The target is a YdhG-like domain-containing protein.

Target sequence: MSSTKTGFSDEERAAMQQRAEELRSTKGLKGAARLAKELESCVEAIDALEGTDQQVASALHRIVTEVAPDLAPKTWYGFPSYARGGNVVVFYQPASKFDTRYGTVGFQQDAALDDGPMWATSFAVVDVTDDVERRLRELVAKAAGTA

Starting minibinder: QSELERLIKRIAARIKEFLPDLEDLEEIVRAFLNAMEETGGNPPEVIERALKSGYFDDKEEVEFVLNIIRLEL

Co-folded model of the target and the binder:
């Protein structure tokens, strides 16, 4: 259903407000001060999660720090996210945010995951096993171009 | 007066709702619509032109505004 003349749905409005608040929180900040604020916001977003969502988001945060340290932590529509030059490369979409049965580790277009004419950009995660951690490390390293 | 001017005012009002400190909104919206027409709507080219305009602090702000414009179209 198109609502272009009636405005945003409640969910769309909440998302836009969240994003606008993120932009306002860093307005005027540059360099190290901006990175510190964005890191603080990312950690706060992770800490606000519970259960499996928090475990996956925490594991992703640690993995990125270890294998792709040039991706800077931030929030993006409230999601823990990791960006290069303001371009999100990988993020965690919590299950609790949309009441889904799994959270999602997602990759944006700057992720170097190209594999011919088709490749995966979104992964459901329901547990952080050793195998899941190994796979995420491989994906993050490849996405960031550090593999 | 025209349908285009009403569209520009509607989009500008929507942007102001979320980014109240951004000035010259009708001029910004008109520039985006012109860029979209000239580039066939190619997002990297539209974003590049918007960054050169001087209205924005960074690319993320440009992307947010472009998203609002696309949702209102």
């Amino acid at each position: 259903m198109s609502s272009t003349k009636t405005g945003f749905s409640d969910e769309e409005r909440a998302a836009m407000q969240q994003r606008a608040e993120e932009l306002r929180s860093t307005k005027g900040l540059k360099g190290a001060a901006r990175l510190a604020k964005e890191l603080e916001s990312c950690v706060e977003a992770i800490d606000a999660l519970e259960g499996t969502d928090q475990q996956v988001a925490s594991a992703l945060h640690r993995i990125v720090t270890e294998v792709a340290p040039d991706l800077a932590p931030k929030t993006w529509y409230g999601f823990p996210s990791y960006a290069r030059g303001g371009n999100v490369v990988v993020f965690y979409q919590p299950a609790s945010k949309f009441d889904t049965r799994y959270g999602t580790v997602g990759f944006q277009q700057d992720a170097a995951l190209d594999d011919g004419p088709m490749w995966a950009t979104s992964f459901a995660v329901v547990d952080v096993t050793d195998d899941v951690e190994r796979r995420l490390r491989e994906l993050v390293a490849k996405a960031a171009g550090t593999a | 007066q025209s349908e285009l001017e009403r569209l520009i005012k509607r989009i500008a009002a929507r942007i102001k709702e979320f980014l109240p400190d951004l000035e010259d909104l009708e001029e910004i919206v008109r520039a985006f619509l012109n860029a979209m027409e000239e580039t066939g709507g190619n997002p990297p080219e539209v974003i590049e032109r918007a960054l050169k305009s001087g209205y924005f602090d960074d690319k993320e702000e440009v992307e947010f505004v472009l998203n609002i414009i696309r949702l209102e179209l």

All structures and outcomes here come from computational prediction and assessment of the interface, not from measurement.

## Step 1: F18->D

F18->D, in the binder's first helix, was strongly disfavored by the calculation. The phenylalanine had rested against target F8, R13, M16 and Q17, with a backbone hydrogen bond to target R24. The aspartate variant could not be placed reliably, probably because a short, charged side chain is a poor cover for that largely nonpolar set of atoms. The starting sequence remained the working design.

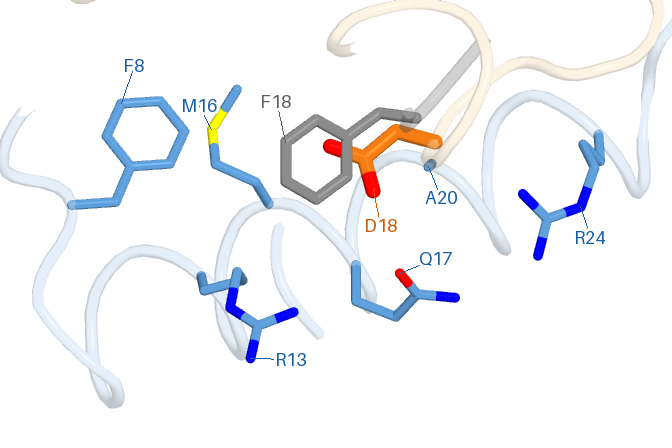
Binder F18->D, with the old side chain in gray, the new one in orange, and target residues including F8, R13, M16 and Q17 in blue. Throughout, dashed lines are the polar contacts of just the one model drawn; the text goes by what most predictions agree on, which may be fewer bonds.

## Step 2: D57->E

In a binder loop, D57->E was expected to leave affinity about the same. The aspartate's salt bridge to target K27 gave way to packing against that lysine and a hydrogen bond to the backbone of target G28. The longer acid apparently made an even trade, and it was not kept.

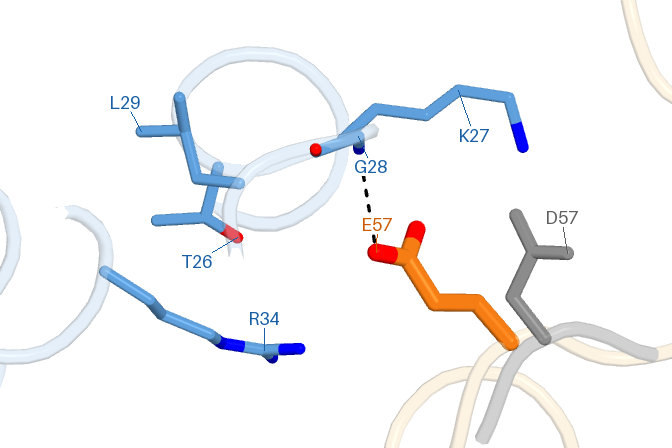
Binder D57->E beside target K27, G28 and R34.

## Step 3: L71->I

With L71->I in its fourth helix, the binder was predicted to bind about as tightly as before. Both isomers leaned on target F8, so moving the branch point seemed to matter little to that ring. Leucine stayed.

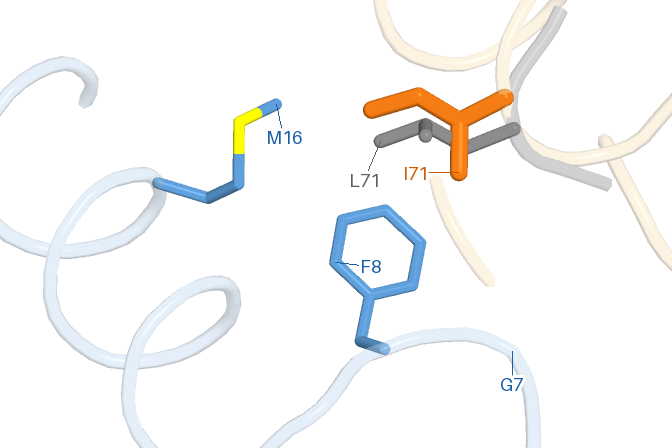
Binder L71->I with target G7, F8 and M16.

## Step 4: E61->R

The charge reversal E61->R, in binder helix 4, was expected to reduce affinity. Glutamate had formed a salt bridge with target K27, whereas arginine only grazed target L23 and K27. Binder D21 picked up the bridge to that lysine and binder F18 reached target A20, but these gains apparently did not make up for placing a positive charge where an acid had paired. The substitution was dropped.

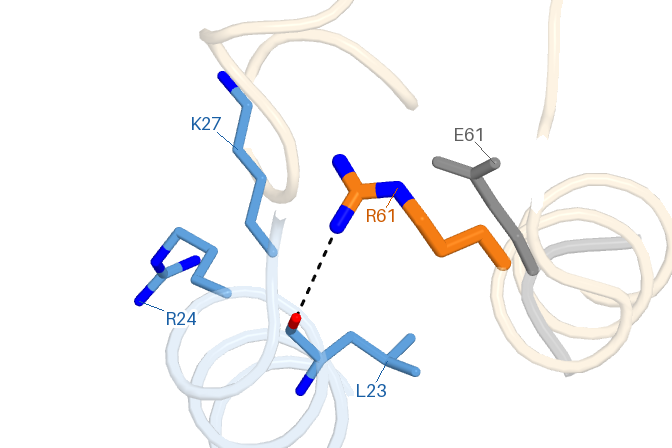
Binder E61->R near target L23, R24 and K27.

## Step 5: L71->N

The calculation neither favored nor disfavored L71->N in the binder. Asparagine lay against target F8 as leucine had, suggesting that this contact does not require a strongly hydrophobic partner. The working design was unchanged.

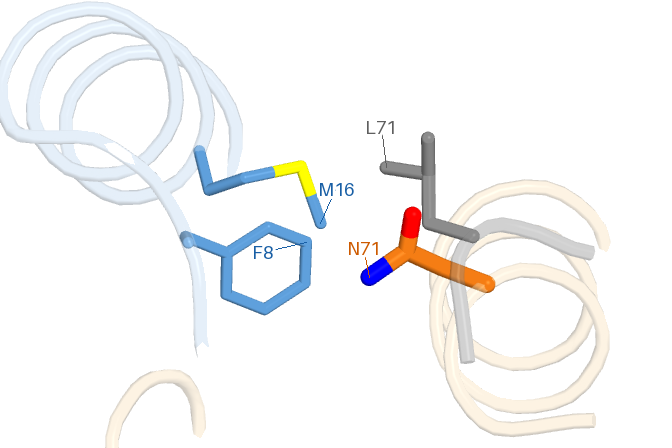
Binder L71->N next to target F8 and M16.

## Step 6: F18->Y and L19->D

A binder carrying F18->Y and, in the adjoining loop, L19->D was predicted to bind far more weakly. F18 had covered the target patch around F8 and M16, while L19 had only brushed target A20. No dependable pose emerged for the pair, which was discarded. Either the added hydroxyl or the new charge could be costly to remove from water, but their effects cannot be separated here.

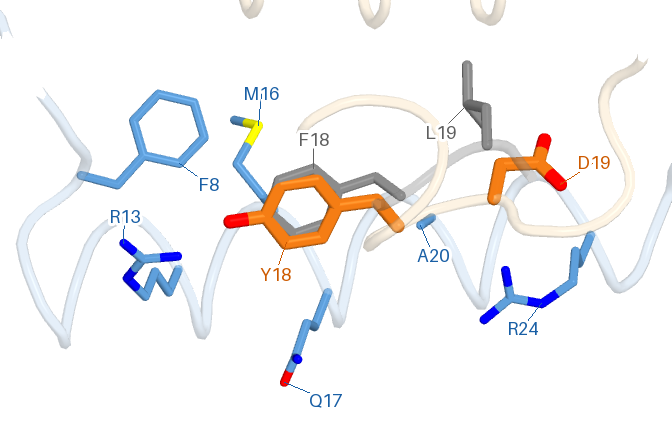
Binder F18->Y and L19->D with target F8, M16, A20 and R24.

## Step 7: F18->L and E60->S

Together, binder F18->L and E60->S were expected to reduce affinity sharply. E60, in helix 4, had formed salt bridges with target R19, R34 and K74, a basic cluster whose charge serine cannot balance. Leucine kept position 18 hydrophobic but gave up the broad aromatic face. The modelled complex was too uncertain to show which loss mattered more, and neither substitution was retained.

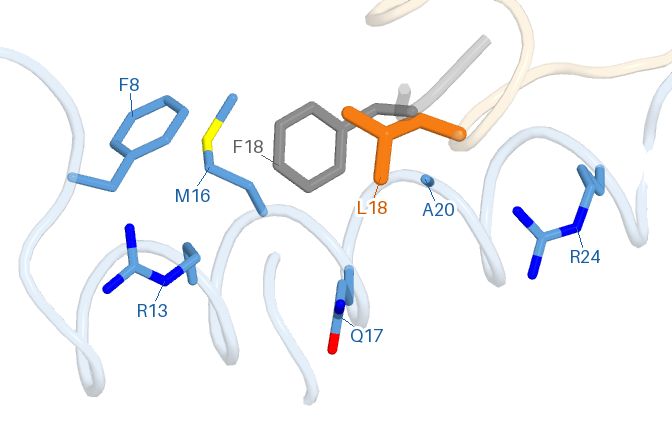
Binder F18->L among target F8, R13, M16 and Q17.

## Step 8: F18->W and L19->M

The combination F18->W and L19->M was expected to give a weaker binder. The larger indole may have fitted poorly where phenylalanine had met target F8, R13, M16 and Q17, though methionine could also have disturbed the loop near target A20. With no trustworthy placement of the variant, both ideas remain conjecture. The pair was set aside.

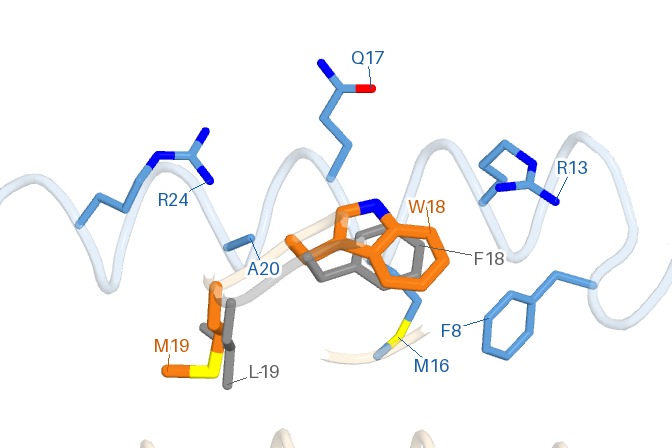
Binder F18->W and L19->M alongside target F8, M16, Q17 and A20.

## Step 9: E17->N and E72->F

The calculation heavily disfavored E17->N in binder helix 1 combined with E72->F in helix 4. E17 had made a salt bridge with target R13, and E72 had scarcely reached target F8. Losing the bridge is a plausible cost, but the variant's position was unresolved and the new ring may have contributed too. Both glutamates stayed.

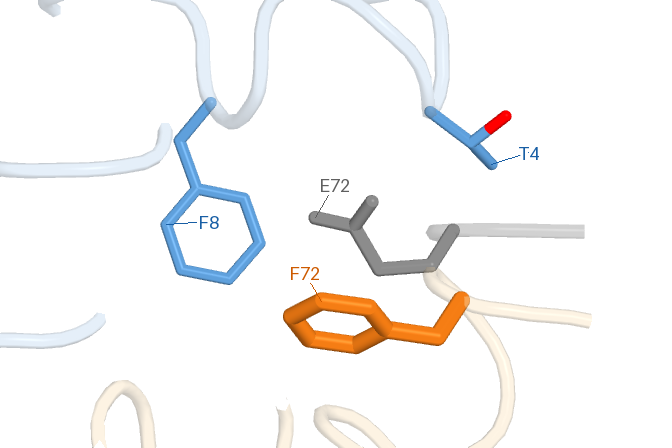
Binder E72->F near target T4 and F8.

## Step 10: E60->R and F64->Y

Much weaker binding was predicted for E60->R with F64->Y, both in binder helix 4. Arginine would be likely to repel target R19, R34 and K74, the former partners of E60. Tyrosine added a hydroxyl to a ring that had nestled against target M16, R19, A20 and L23. No convincing complex was obtained to apportion the damage, and the pair was rejected.

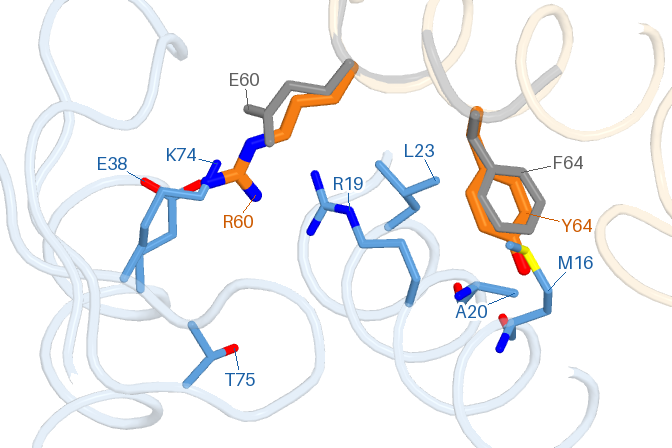
Binder E60->R and F64->Y, laid onto the earlier design's pose, with target M16, R19, L23, E38 and K74.

## Step 11: E17->I

On its own, binder E17->I was disfavored by the calculation. Isoleucine cannot reproduce the glutamate's salt bridge to target R13, which probably accounts for the decline, although the new contacts could not be read with confidence. The working design kept E17.

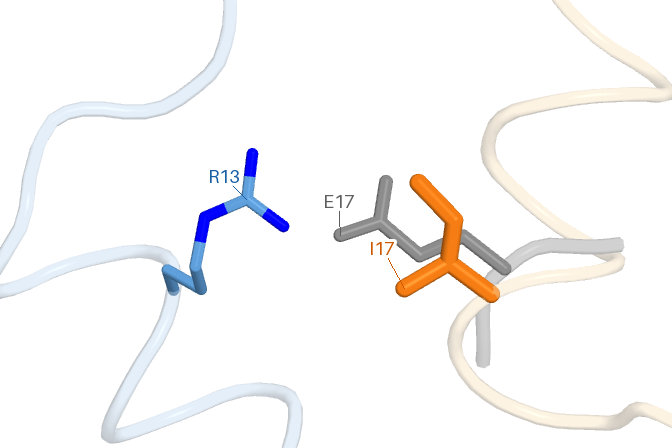
Binder E17->I beside target R13.

## Step 12: F64->M and E72->R

Pairing F64->M with E72->R in the binder was expected to lower affinity. A flexible thioether replaced the ring lying along the target helix from M16 to L23, and the charge reversed at the fringe near target F8. The variant had no well-defined binding mode, so the contacts do not identify the cause. Neither change was carried forward.

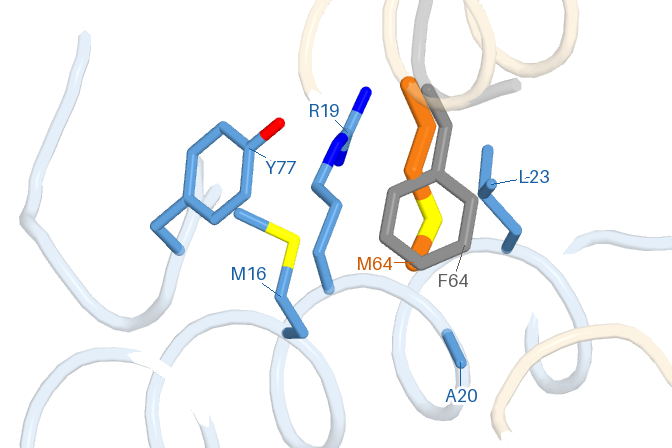
Binder F64->M with target M16, R19, A20 and L23.

## Step 13: E17->D and F18->Y

With E17->D and F18->Y, the binder was predicted to bind more weakly. Aspartate made no lasting target contact, presumably being too short to hold R13. Tyrosine kept target F8, M16 and Q17 and the backbone hydrogen bond to R24, but exchanged R13 for A20, while binder L19 settled against target L23. Both substituted positions thus let go of target R13, a likely reason for the loss, and the pair was not adopted.

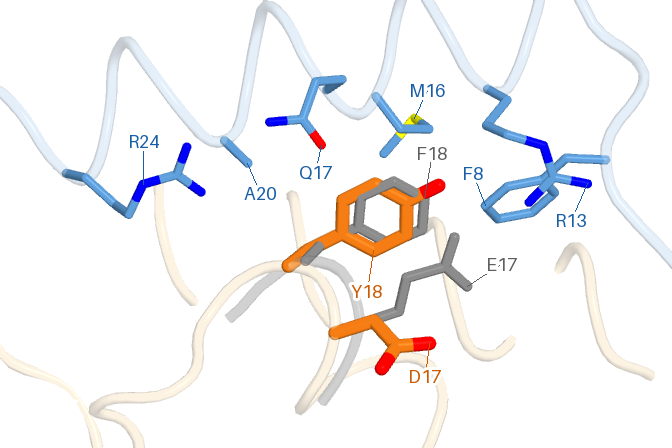
Binder E17->D and F18->Y near target F8, R13, M16 and A20.

## Step 14: F64->L

Binder F64->L made little difference to predicted affinity. Leucine still met target R19, A20 and L23 but no longer M16, which binder L71 now contacted. The backbone hydrogen bond between binder F18 and target R24 also disappeared. A smaller hydrophobic side chain seemed adequate here, but with no clear gain the working design kept F64.

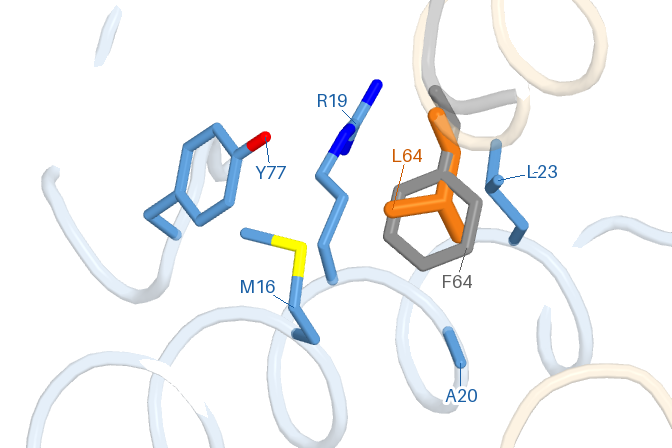
Binder F64->L among target M16, R19, A20 and L23.

## Step 15: E17->Q

A weaker binder was expected from E17->Q. Glutamine has nearly the size and reach of glutamate without the charge, so the result suggests that attraction to target R13 is what makes E17 useful. The variant's pose was too doubtful to confirm this, and it was dropped.

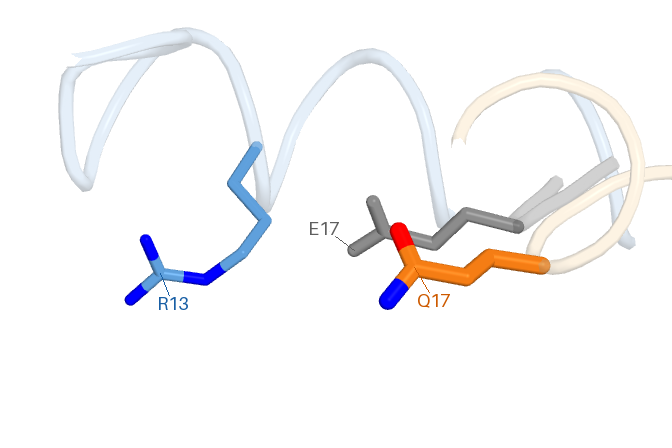
Binder E17->Q next to target R13.

## Step 16: R14->A

R14->A, in binder helix 1, was expected to enhance affinity. Arginine had packed against target F8 but also held its positive charge close to target R13. Alanine made only glancing contact with F8, so relief of the repulsion apparently outweighed the lost packing. This variant became the working design.

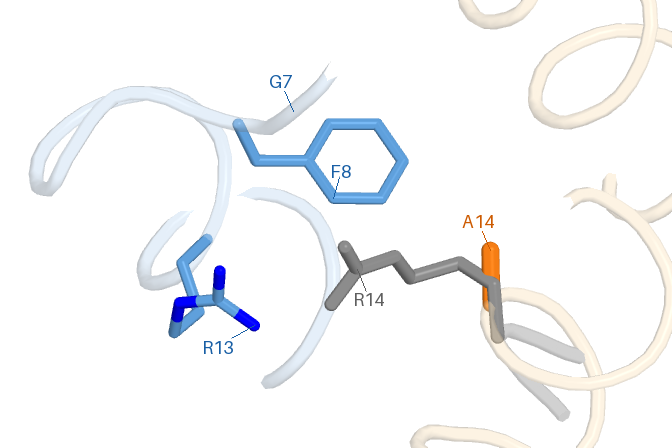
Binder R14->A with target G7, F8 and R13.

## Step 17: F64->W

On the new working design, F64->W was predicted to bind far more weakly. Tryptophan retained the contacts with target M16, R19, A20 and L23 and added a hydrogen bond to the M16 backbone. Binder L19 also gained target A20, and binder D57 gained packing with target K27 and a hydrogen bond to the backbone of target G28. These additions do not explain the result; the bulky indole may have strained the fit. It was not kept.

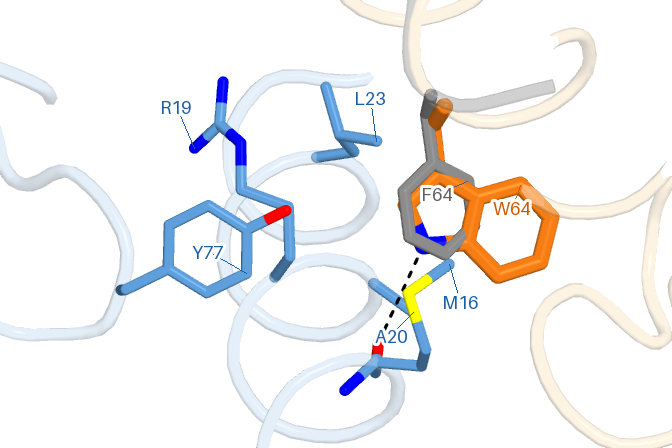
Binder F64->W alongside target M16, R19, L23 and Y77.

## Step 18: E72->A

The calculation favored E72->A, near the end of binder helix 4. Glutamate had skimmed target K5, T6, G7 and F8, and alanine kept only a light touch on F8. The backbone hydrogen bond from binder F18 to target R24 was lost, so the contacts offer no obvious reason for the gain. Perhaps an acid without a firm partner was a burden at this edge. E72->A joined R14->A in the working design.

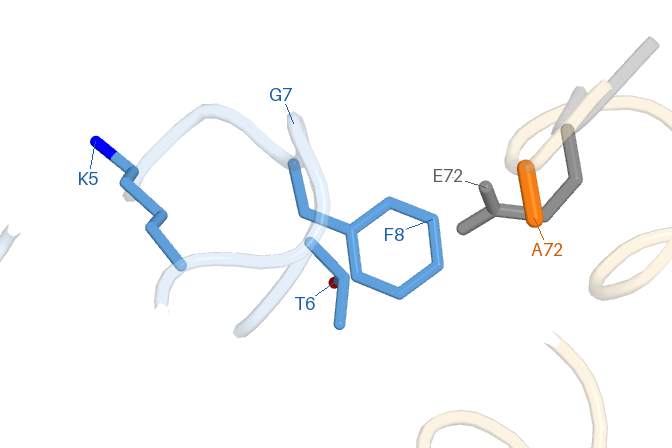
Binder E72->A near target K5, T6, G7 and F8.

## Step 19: V62->A and F64->L

Adding V62->A and F64->L in helix 4 gave a binder predicted to bind more tightly. Position 62 had no persistent target contact before or after. Leucine at 64 held target R19, A20 and L23 while releasing M16 and Y77. Elsewhere, binder I68 met target M16, binder L71 reached target E12, and binder F18 regained its backbone hydrogen bond to target R24.

The smaller side chains may have let the helix settle differently. F64->L alone had been neutral in step 14, but that was before R14->A and E72->A, so the gain cannot be assigned to V62->A. Both substitutions were kept.

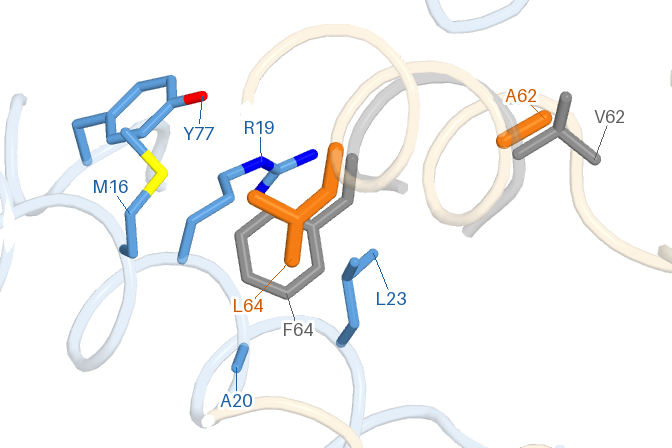
Binder F64->L and V62->A with target M16, R19, A20, L23 and Y77.

## The final design

The best design carried R14->A, V62->A, F64->L and E72->A. It was predicted to bind far more tightly than the start, with a confidently modelled interface.

Final sequence: QSELERLIKRIAAAIKEFLPDLEDLEEIVRAFLNAMEETGGNPPEVIERALKSGYFDDKEEAELVLNIIRLAL

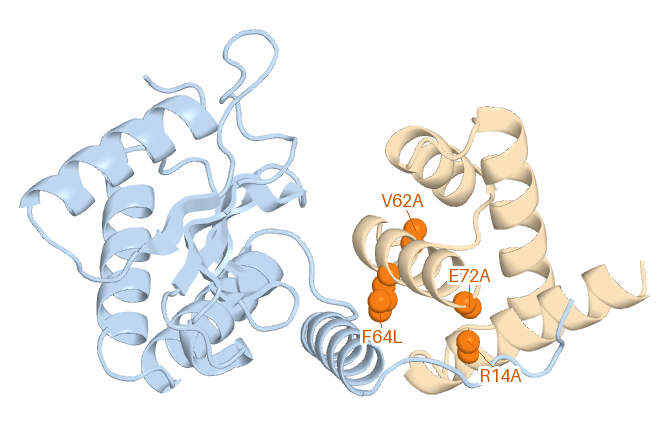
The whole final complex, with the target pale blue, the binder pale orange and the side chains that differ from the start as orange spheres.

## What this target wants

The predictions favor hydrophobic packing flanked by acids that meet the target's basic residues. On binder helix 1, that means phenylalanine at 18 against target F8, R13, M16 and Q17, and glutamate at 17, which seems to need both its charge and its length to engage R13. Every variant altering either was disfavored, though many carried a second change. At binder position 14, also near target R13, alanine is preferred to arginine.

On binder helix 4, position 64 suits leucine or phenylalanine against target R19, A20 and L23. Binder I68 and L71 extend the packing over target M16 and F8, with 71 tolerating isoleucine or asparagine in the starting design. Alanine is favored over glutamate at 72, while alanine at 62 is supported only alongside L64.

Binder E60 pairs with target R19, R34 and K74, helped by binder D58 at R34, although E60 was never changed alone. Hydrogen bonds from binder K59 to target N87 and binder N67 to target Y77, and binder R10's packing against target K5, appear in the final model but went untested.

The calculations argue against positive charge facing the target's arginines and lysines, as at binder 14, 61 and probably 60. They also disfavor a neutral residue at 17, aspartate at 18, and tryptophan at 64, where extra contacts came with much weaker predicted binding.